Student: The target here is electron transfer flavoprotein subunit beta, though the chain shown may be only one domain of it. The binder is an 87-residue minibinder.
Target sequence: MTLTEIRNVVIRRMTTQTAIAQDAVDYPNGPVFDPSGRKIWARLTDIPGQAGANEIGAGPTVHRTGVLIIQLFVPVGSGTLQLTQAADKLTQLFEFQDDGALSYFAVSAIPAGETDGWSQLNLQIPYRAL
Starting binder sequence: SSFLVDNARAILEYLKAAKKPATIRRGAKLVLREVRNFPVSEEDKREMKRLLSLALKQAIKRAKEFPGNEDFRQSVGIVKEILKALN

Structure prediction before any mutation:
């Protein structure tokens, strides 16, 4: 899969999420996003890894790895329930799923502390695109 | 932990909870594909063997508790194949 194909399938899958409001997701290089006043919002980031050749088969096959990051934010002092409920739904959307030749692996949830009045939880979603 | 070790741990936790048998089957197939097609470090092999040996016991238990569930039954066979491929 190409970088463009990976981007397209990842974004398409994220647009089907039901964890938070559709307009509460800050997509990569999308419209200006203002989180002010929201009870929960998210930012999607793709971190492409190294491209590699498949060692098995009738010829070299390029595969790409990477990590999809979903940052989840709630106001400081609003507790953890909204974060974990959203994380559970997003984990269900991605963990062990396929989008054609793109496979998503086990999701890790990593607390990321507090910044500018937001409490943050990061979902890390490793993937391989064949 | 590598992502393969994290996958093995996630499979075990789903089996312990008796949740999402289709997800378990898909996750097990994915790990099998990875182990067959890509190198796995000796450290990761050791930890994966430990986690997946526990997962096999849980998968056998769930297949007996839910004998009509194809995904639990298939997960037993796939986990056995992963353990074989790690040797």
């Amino acid at each position: 899969m190409t970088l463009t194909e990976i981007r397209n399938v990842v974004i398409r899958r994220m647009t089907t999420q039901t964890a938070i409001a559709q307009d509460a997701v800050d997509y990569p290089n999308g419209p200006v996003f203002d989180p002010s006043g929201r009870k929960i919002w998210a930012r999607l980031t793709d971190i492409p890894g190294q491209a590699g050749a498949n060692e098995i088969g009738a010829g070299p096959t390029v595969h790409r790895t990477g990590v999809l990051i979903i940052q989840l934010f709630v106001p400081v002092g609003s507790g953890t329930l909204q974060l974990t409920q959203a994380a559970d739904k997003l984990t269900q959307l991605f963990e062990f799923q396929d989008d054609g030749a793109l496979s998503y692996f086990a999701v890790s949830a990593i607390p990321a502390g507090e910044t500018d009045g937001w409490s943050q939880l990061n979902l890390q979603i490793p993937y391989r695109a064949l | 932990s590598s992502f393969l070790v994290d996958n093995a741990r996630a499979i075990l936790e789903y089996l312990k909870a008796a949740k999402k048998p289709a997800t378990i089957r898909r996750g097990a197939k994915l790990v099998l594909r990875e182990v067959r097609n890509f190198p796995v470090s000796e450290e990761d092999k050791r930890e994966m063997k430990r986690l997946l040996s526990l997962a096999l016991k849980q998968a056998i238990k769930r297949a007996k508790e839910f004998p009509g569930n194809e995904d639990f039954r298939q997960s037993v066979g796939i986990v056995k194949e992963i353990l074989k491929a790690l040797n």
What kind of surface does the binder face?

Tutor: A mostly greasy one with charges at its edges. The target's F96 and F105 supply aromatic surface, with P126 and L130 nearby; E95 and D98 are acidic, R128 is basic. The binder covers this with its first two helices. From helix 1, F3, N7, A10, I11 and Y14 meet the target; from helix 2, T23, R26, L30, R33 and E34 do, and F38 follows in a loop. Everything we discuss, structures and outcomes alike, is computed: no laboratory affinity measurement supports any of it.

Student: Take a variant with two mutations, Y to A at position 14 and E to D at position 34. In the binder, Y14 hydrogen-bonds to the target's E95 and packs against E95 and F96, while E34 packs on F105 and R128 and forms a salt bridge with R128. What happens?

Tutor: Computed binding goes down sharply, so the starting sequence stays the working design. The model can't settle on a placement for the variant, so there are no new contacts to trust. Alanine can't replace tyrosine's aromatic ring or its hydrogen bond, which may matter, but the two mutations can't be separated here.

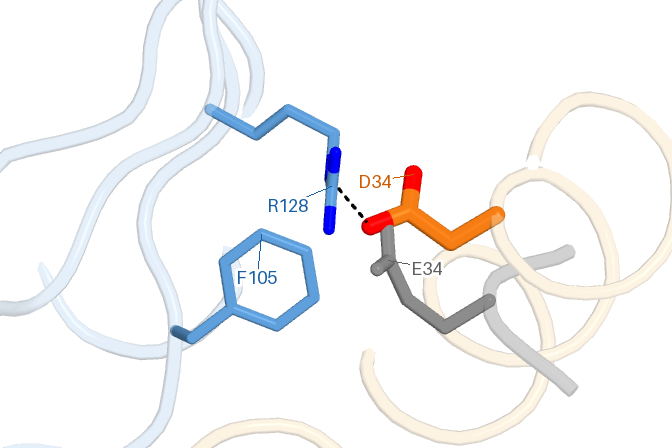
E to D at position 34, with the old side chain in gray, the new one in orange and the target's F105 and R128 in blue. Dashes in these pictures mark polar contacts in a single prediction; the text follows the consensus of the predictions, so the two can differ.

Student: Now N to Y at position 7 with E to V at position 34. The binder's N7 packs on the target's F96 and F105, and its side chain hydrogen-bonds to the backbone of A106. E34 has the contacts you just heard.

Tutor: This variant is predicted to bind far worse, and the working design is unchanged. Its docking is too uncertain to read. Valine has no charge to pair with the target's R128, a likely part of the loss, though the much bulkier Y7 could contribute too.

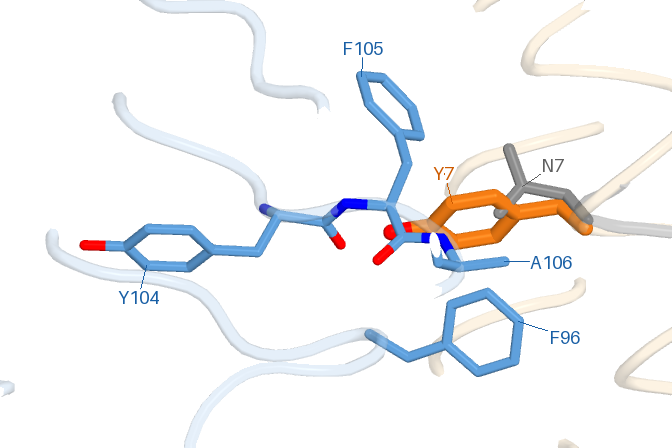
N to Y at position 7, laid onto the earlier design's pose, near the target's F96, Y104, F105 and A106.

Student: What about D to E at position 6, Y to M at 14 and L to F at 30? D6 only comes near the target's A106 and S108, Y14 holds E95 and F96, and L30 packs on S103 and F105.

Tutor: The modelled interaction gets much weaker, so none of the three is kept. Again the model offers no reliable pose. Methionine is greasy but can't make tyrosine's side-chain hydrogen bond to E95, a plausible factor; the larger F30 is another suspect.

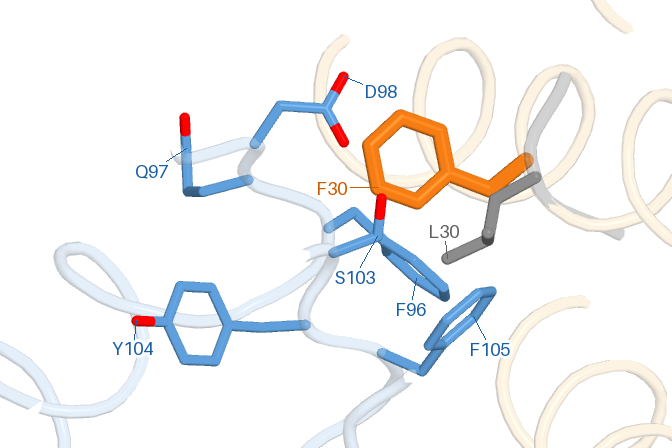
L to F at position 30, with the target's F96, Q97, D98, S103, Y104 and F105 drawn.

Student: Next, F to M at position 3, I to K at 11 and F to E at 38. F3 packs on the target's F105 and P126, I11 on F96, and F38 on H63 and R128.

Tutor: It underperforms in silico by a wide margin, and the working design stands. The predicted complex is too unsure to yield contacts. Two of the three mutations put a charge where a greasy side chain had been, which probably suits this surface badly, but the variant doesn't show which change costs most.

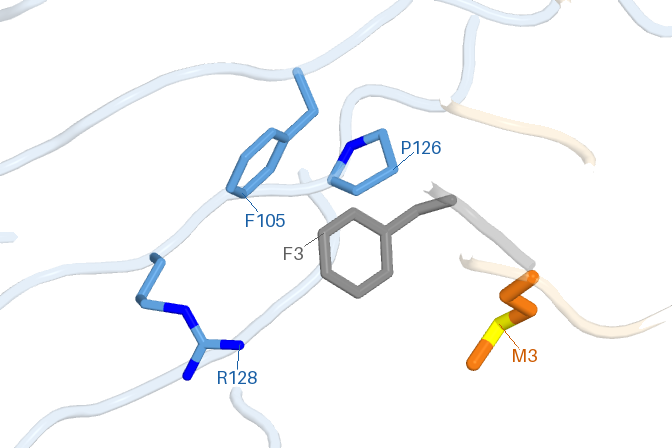
F to M at position 3, laid onto the earlier design's pose, beside the target's F105, P126 and R128.

Student: Then K to D at position 20, E to Q at 34 and N to Q at 37. K20 hydrogen-bonds to the target's Q92, E34 pairs with R128, and N37 has no steady contact.

Tutor: Computed binding drops a long way, and the mutations are dropped with it. This time the contacts are readable. Q34 still packs on the target's F105 and hydrogen-bonds to R128, but being neutral it can't form a salt bridge. D20 merely approaches Q92, and Q37 skirts N54 and L130. The binder's R33 gains a salt bridge with D98 and F38 packs on L130, yet A10 and I11 lose F96 and L30 loses S103. The lost charge pairing and the lost packing could both contribute.

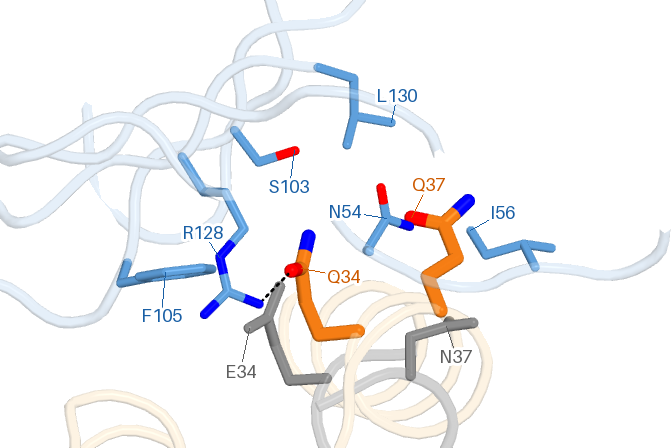
E to Q at position 34 and N to Q at position 37, with the target's N54, I56, S103, F105, R128 and L130.

Student: How about R to F at position 33, E to K at 34 and N to R at 37? R33 hydrogen-bonds to the target's S103 and sits near the like-charged R128; E34 and N37 are as before.

Tutor: The variant is predicted to bind much worse, leaving the working design alone. No dependable pose emerges. K34 would set a positive charge against the target's positive R128, a likely problem, although three mutations arrive together.

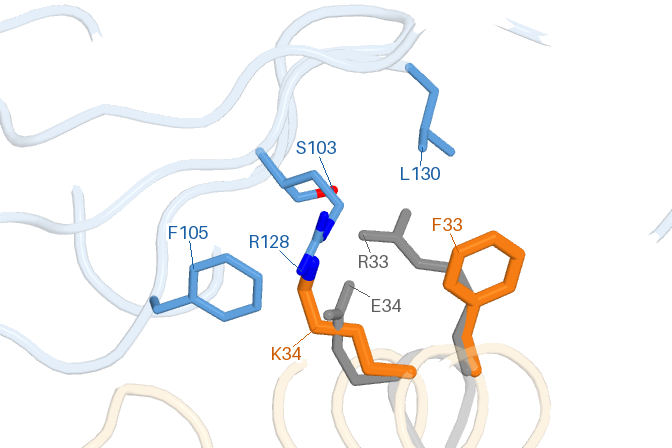
R to F at position 33 and E to K at position 34, laid onto the earlier design's pose, near the target's S103, F105, R128 and L130.

Student: Suppose only position 34 changes, E to H. That replaces the binder's packing on the target's F105 and R128 and its salt bridge with R128.

Tutor: The modelled interaction weakens greatly, and E34 stays. The model loses confidence in the complex as a whole. With a single mutation, the predicted loss belongs to this position. Histidine lacks glutamate's negative charge, which probably explains much of it.

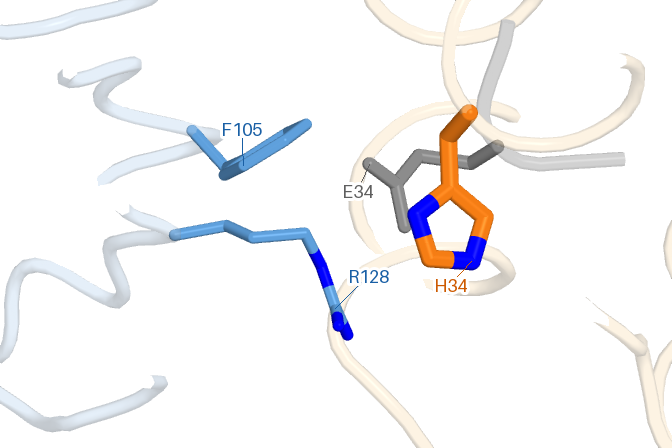
E to H at position 34, with the target's F105 and R128.

Student: And K to D at position 20 by itself, where K20 hydrogen-bonds to the target's Q92?

Tutor: This one outperforms the working design in silico and replaces it, so the binder now carries D20. The new residue is only loosely near Q92, so a hydrogen bond has been given up. The contacts don't explain the gain; they suggest only that this bond isn't essential.

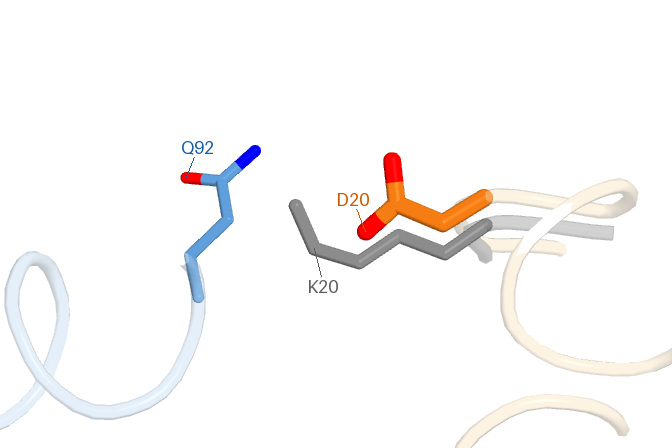
K to D at position 20, near the target's Q92.

Student: With D20 in place, try E to D at position 34 alone. E34 still packs on the target's F105 and R128 and bridges to R128.

Tutor: Computed binding goes down, though less drastically than with histidine, and E34 remains. D34 keeps the packing and the salt bridge, and the binder's L30 even gains packing on F96. The contact list therefore doesn't account for the loss. Aspartate is one carbon shorter, so it may fit less well.

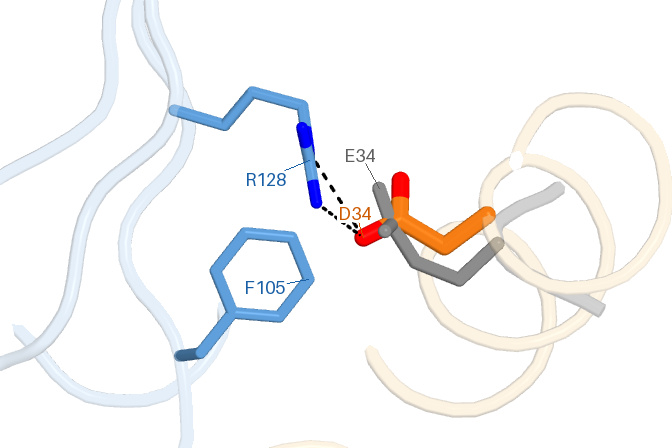
E to D at position 34 in the D20 background, facing the target's F105 and R128.

Student: Now A to G at position 18 with F to Q at 38. A18 has no steady contact, and F38 packs on the target's H63 and R128.

Tutor: The modelled interaction gets stronger, so both mutations join D20 in the working design. G18 still touches nothing, and Q38 only comes close to N54. Meanwhile the binder's Y14 and L30 now pack on F96. That extra aromatic contact may help, but we can't say which mutation brings it.

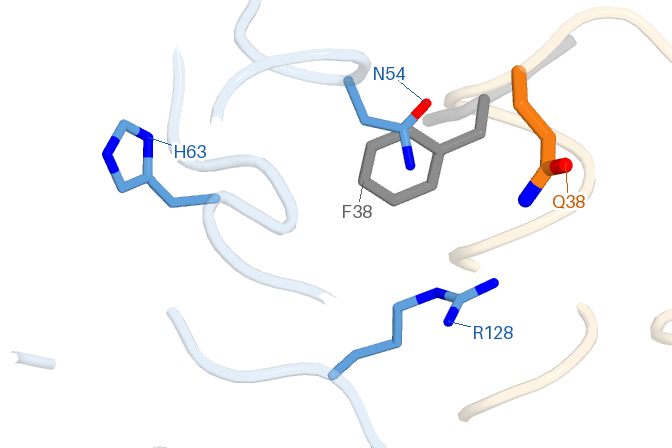
F to Q at position 38, with the target's N54, H63 and R128.

Student: From there, E to D at position 34, Q to F at 38 and F to Y at 72. E34 packs on the target's F105 and bridges to R128, Q38 is just near N54, and F72 contacts nothing.

Tutor: Predicted binding is far worse, and the working design holds. D34 keeps F105 and the salt bridge and adds packing on R128. F38 packs on N54, H63, R128 and L130, while Y72 stays clear of the target. Against that, the binder's Y14 loses F96 and R33 sits near the like-charged R128. These may contribute, but contacts gained elsewhere clearly don't guarantee a better prediction.

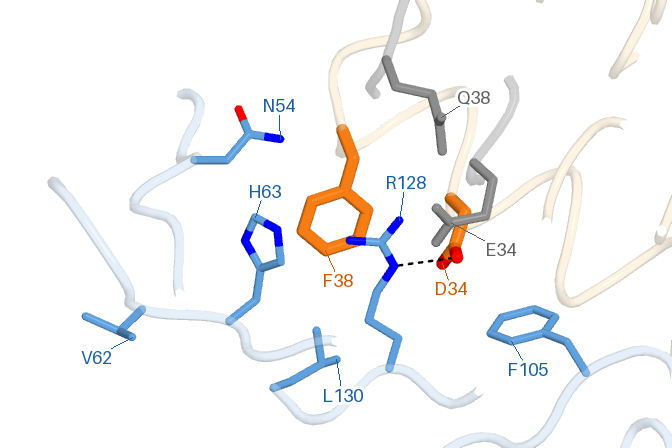
E to D at position 34 and Q to F at position 38, with the target's N54, V62, H63, F105, R128 and L130.

Student: What of D to Q at position 20, E to R at 34 and N to D at 37? D20 lies loosely near the target's Q92, E34 bridges to R128, and N37 is marginally near N54.

Tutor: It underperforms badly in silico, so nothing changes. The model finds no convincing arrangement. R34 would face the target's R128 with the same charge, a likely source of trouble, though not an isolated one.

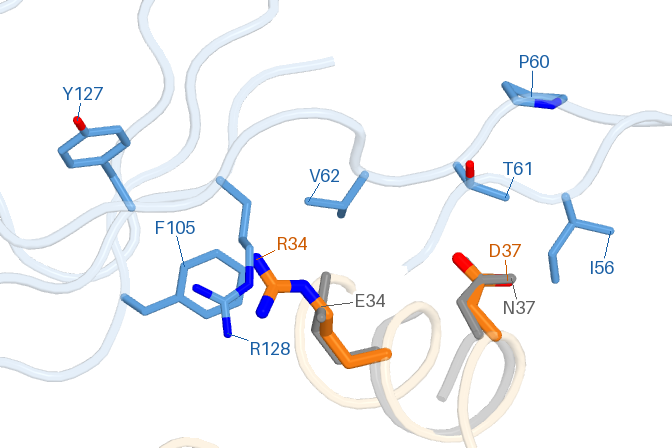
E to R at position 34 and N to D at position 37, laid onto the earlier design's pose, near the target's I56, P60, T61, V62, F105, Y127 and R128.

Student: And E to K at position 34 with N to L at 37, given the same starting contacts?

Tutor: Computed binding falls steeply again, and E34 and N37 both stay. The pose is too doubtful to interpret. Like charges, K34 against the target's R128, are the simplest suspicion; L37's share is unknown.

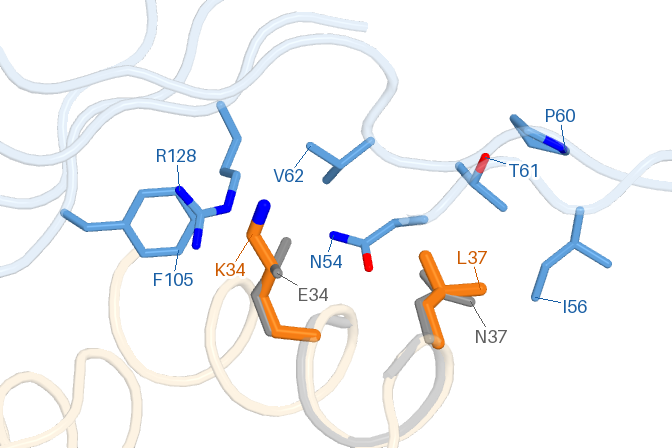
E to K at position 34 and N to L at position 37, laid onto the earlier design's pose, with the target's N54, I56, P60, T61, V62, F105 and R128.

Student: Consider D to E at position 6, Y to H at 14 and R to L at 33. D6 is only near the target's A106, Y14 hydrogen-bonds to E95 and packs on E95 and F96, and R33 loosely approaches S103, F105, R128 and L130.

Tutor: Computed binding hardly moves, so the working design is kept. H14 still hydrogen-bonds to E95 and packs on F96, E6 stays near A106, and L33 just reaches R128. The binder's L30 loses F96. Histidine is also aromatic and able to hydrogen-bond, which may be why the swap is tolerated in this company.

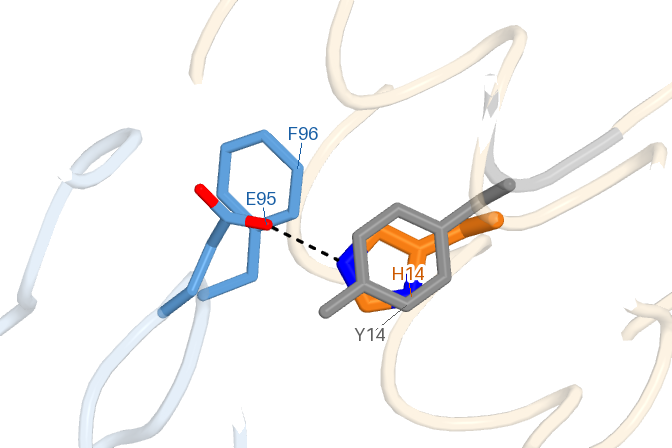
Y to H at position 14, beside the target's E95 and F96.

Student: In this same background, E to D at position 34 alone? E34 packs on the target's F105 and bridges to R128.

Tutor: Predicted to bind far worse, so glutamate stays. D34 shows the same packing and the same salt bridge, so the contacts again fail to explain the result. The shorter side chain remains a reasonable but unproven suspect.

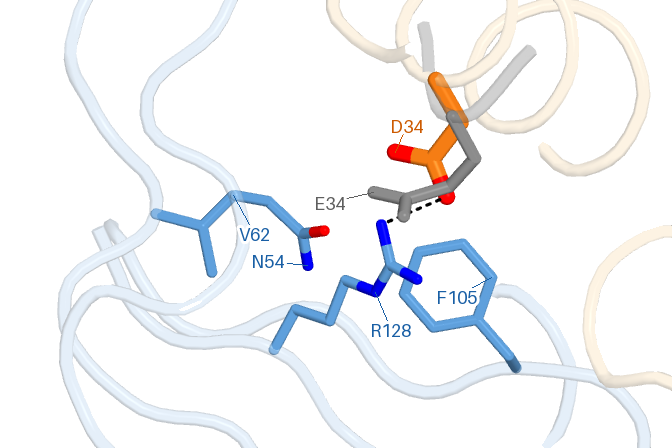
E to D at position 34 in the D20, G18 and Q38 background, with the target's N54, V62, F105 and R128.

Student: Y to L at position 14 plus R to E at 26? Y14 holds the target's E95 and F96. R26 packs on Q97, and its side chain hydrogen-bonds to Q97 and to the backbone of F96.

Tutor: The modelled interaction becomes much weaker, and both old residues are retained. The variant has no trustworthy pose. Leucine can't make the side-chain hydrogen bond to E95, and E26 reverses a charge; either could hurt.

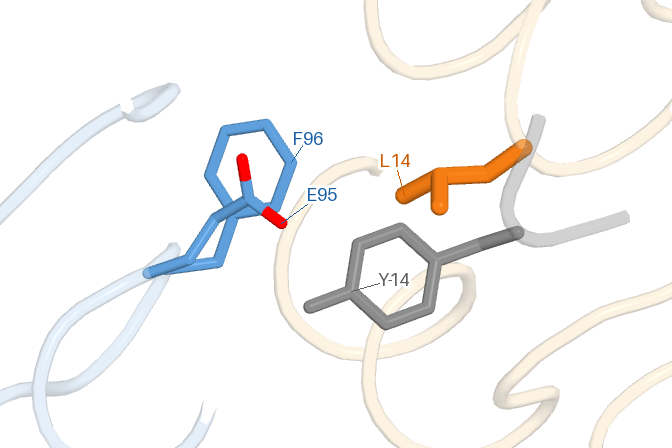
Y to L at position 14, with the target's E95 and F96.

Student: D to N at position 6 and A to I at 10? D6 is near the target's A106, and A10 packs on F96.

Tutor: There's no real change in predicted binding, and the working design stays put. N6 lies near A106 and S108, while I10 packs on both F96 and A106. The larger greasy side chain seems to be accommodated, but its added contact brings no computed gain.

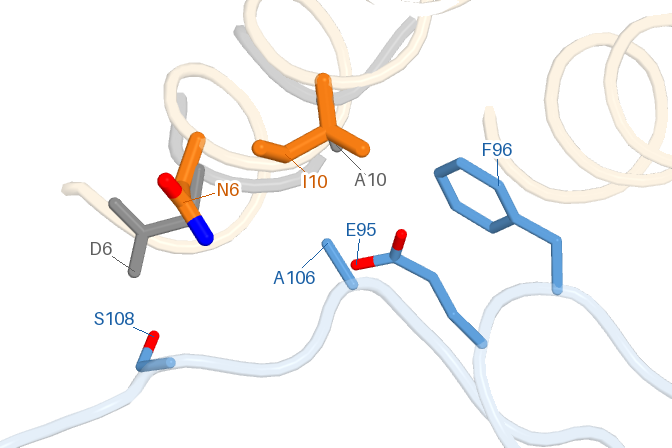
D to N at position 6 and A to I at position 10, near the target's E95, F96, A106 and S108.

Student: Now N to S at position 7, D to K at 20 and Q to F at 38. N7 packs on the target's F96, F105 and A106 and hydrogen-bonds to A106's backbone; D20 and Q38 are only near Q92 and N54.

Tutor: This variant outperforms in silico and becomes the working design, with S7, K20 and F38 alongside G18. S7 keeps F96 and the hydrogen bond to A106's backbone but gives up packing on F105 and A106. K20 has no steady contact, and F38 packs on H63, R128 and L130. The binder's Y14 loses F96, and R26 loses its bond to Q97. F38's greasy contacts may outweigh those losses, but the three mutations aren't separated.

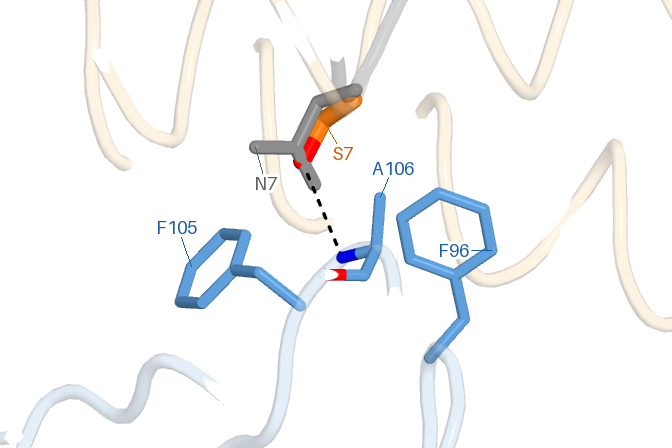
N to S at position 7, facing the target's F96, F105 and A106.

Student: And G to A at position 18, K to G at 20 and Q to E at 58, none of which steadily contacts the target?

Tutor: Computed binding stays about level, so the mutations aren't adopted. All three new residues also lack steady contacts, which fits the flat result. The binder's Y14 regains packing on F96 without a visible benefit.

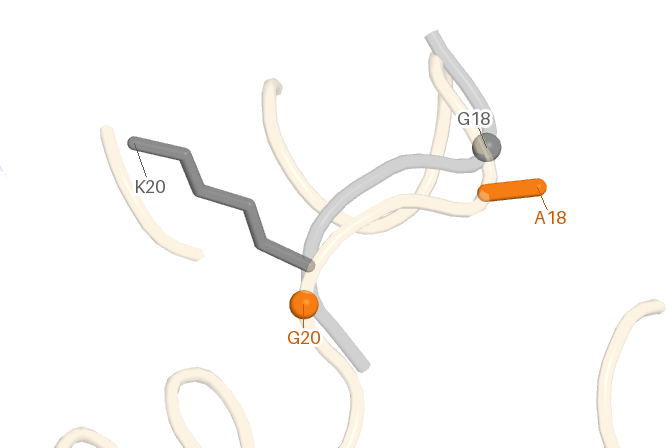
G to A at position 18 and K to G at position 20, with no target residue close enough to be drawn.

Student: So which design comes out best overall?

Tutor: The one carrying S7 and G18, with K20 and F38 as they were at the start. It is predicted to bind far better than the starting design, with a confident modelled interface.
Best design sequence: SSFLVDSARAILEYLKAGKKPATIRRGAKLVLREVRNFPVSEEDKREMKRLLSLALKQAIKRAKEFPGNEDFRQSVGIVKEILKALN

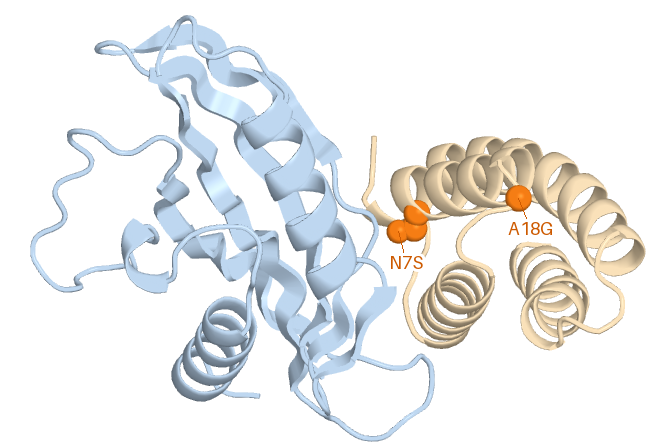
The whole complex, with the target in pale blue, the binder in pale orange and the side chains that differ from the start as orange spheres.

Student: What, then, does this target want from a binder?

Tutor: The predictions favor glutamate at position 34 above all, opposite the target's R128 and F105. Aspartate and histidine each lose when tested alone, and every other replacement loses in company. Avoid a positive charge there, and don't assume that a preserved salt bridge preserves predicted binding.

Around the target's F96 and F105, they favor keeping greasy residues at F3, A10, I11 and L30. Isoleucine seems acceptable at 10; the other replacements were tried only in losing combinations. Position 14 appears to suit an aromatic side chain that can hydrogen-bond to E95: histidine holds level, while alanine, methionine and leucine appear in variants that fall, always with other mutations. At position 7, small and polar looks suitable, since serine keeps the bond to A106's backbone.

Some positions stay ambiguous. F38 touches H63, R128 and L130 in the best design, yet glutamine there also features in an improvement. R26 reaches F96's backbone and is worth keeping, though its replacement was never isolated. R33 may be more flexible, as leucine was tolerated alongside other mutations. Positions 18, 20 and 58 make no steady contact in the best design, so they are poor places to look for direct grip, even though a mutation at 20 alone once improved the prediction.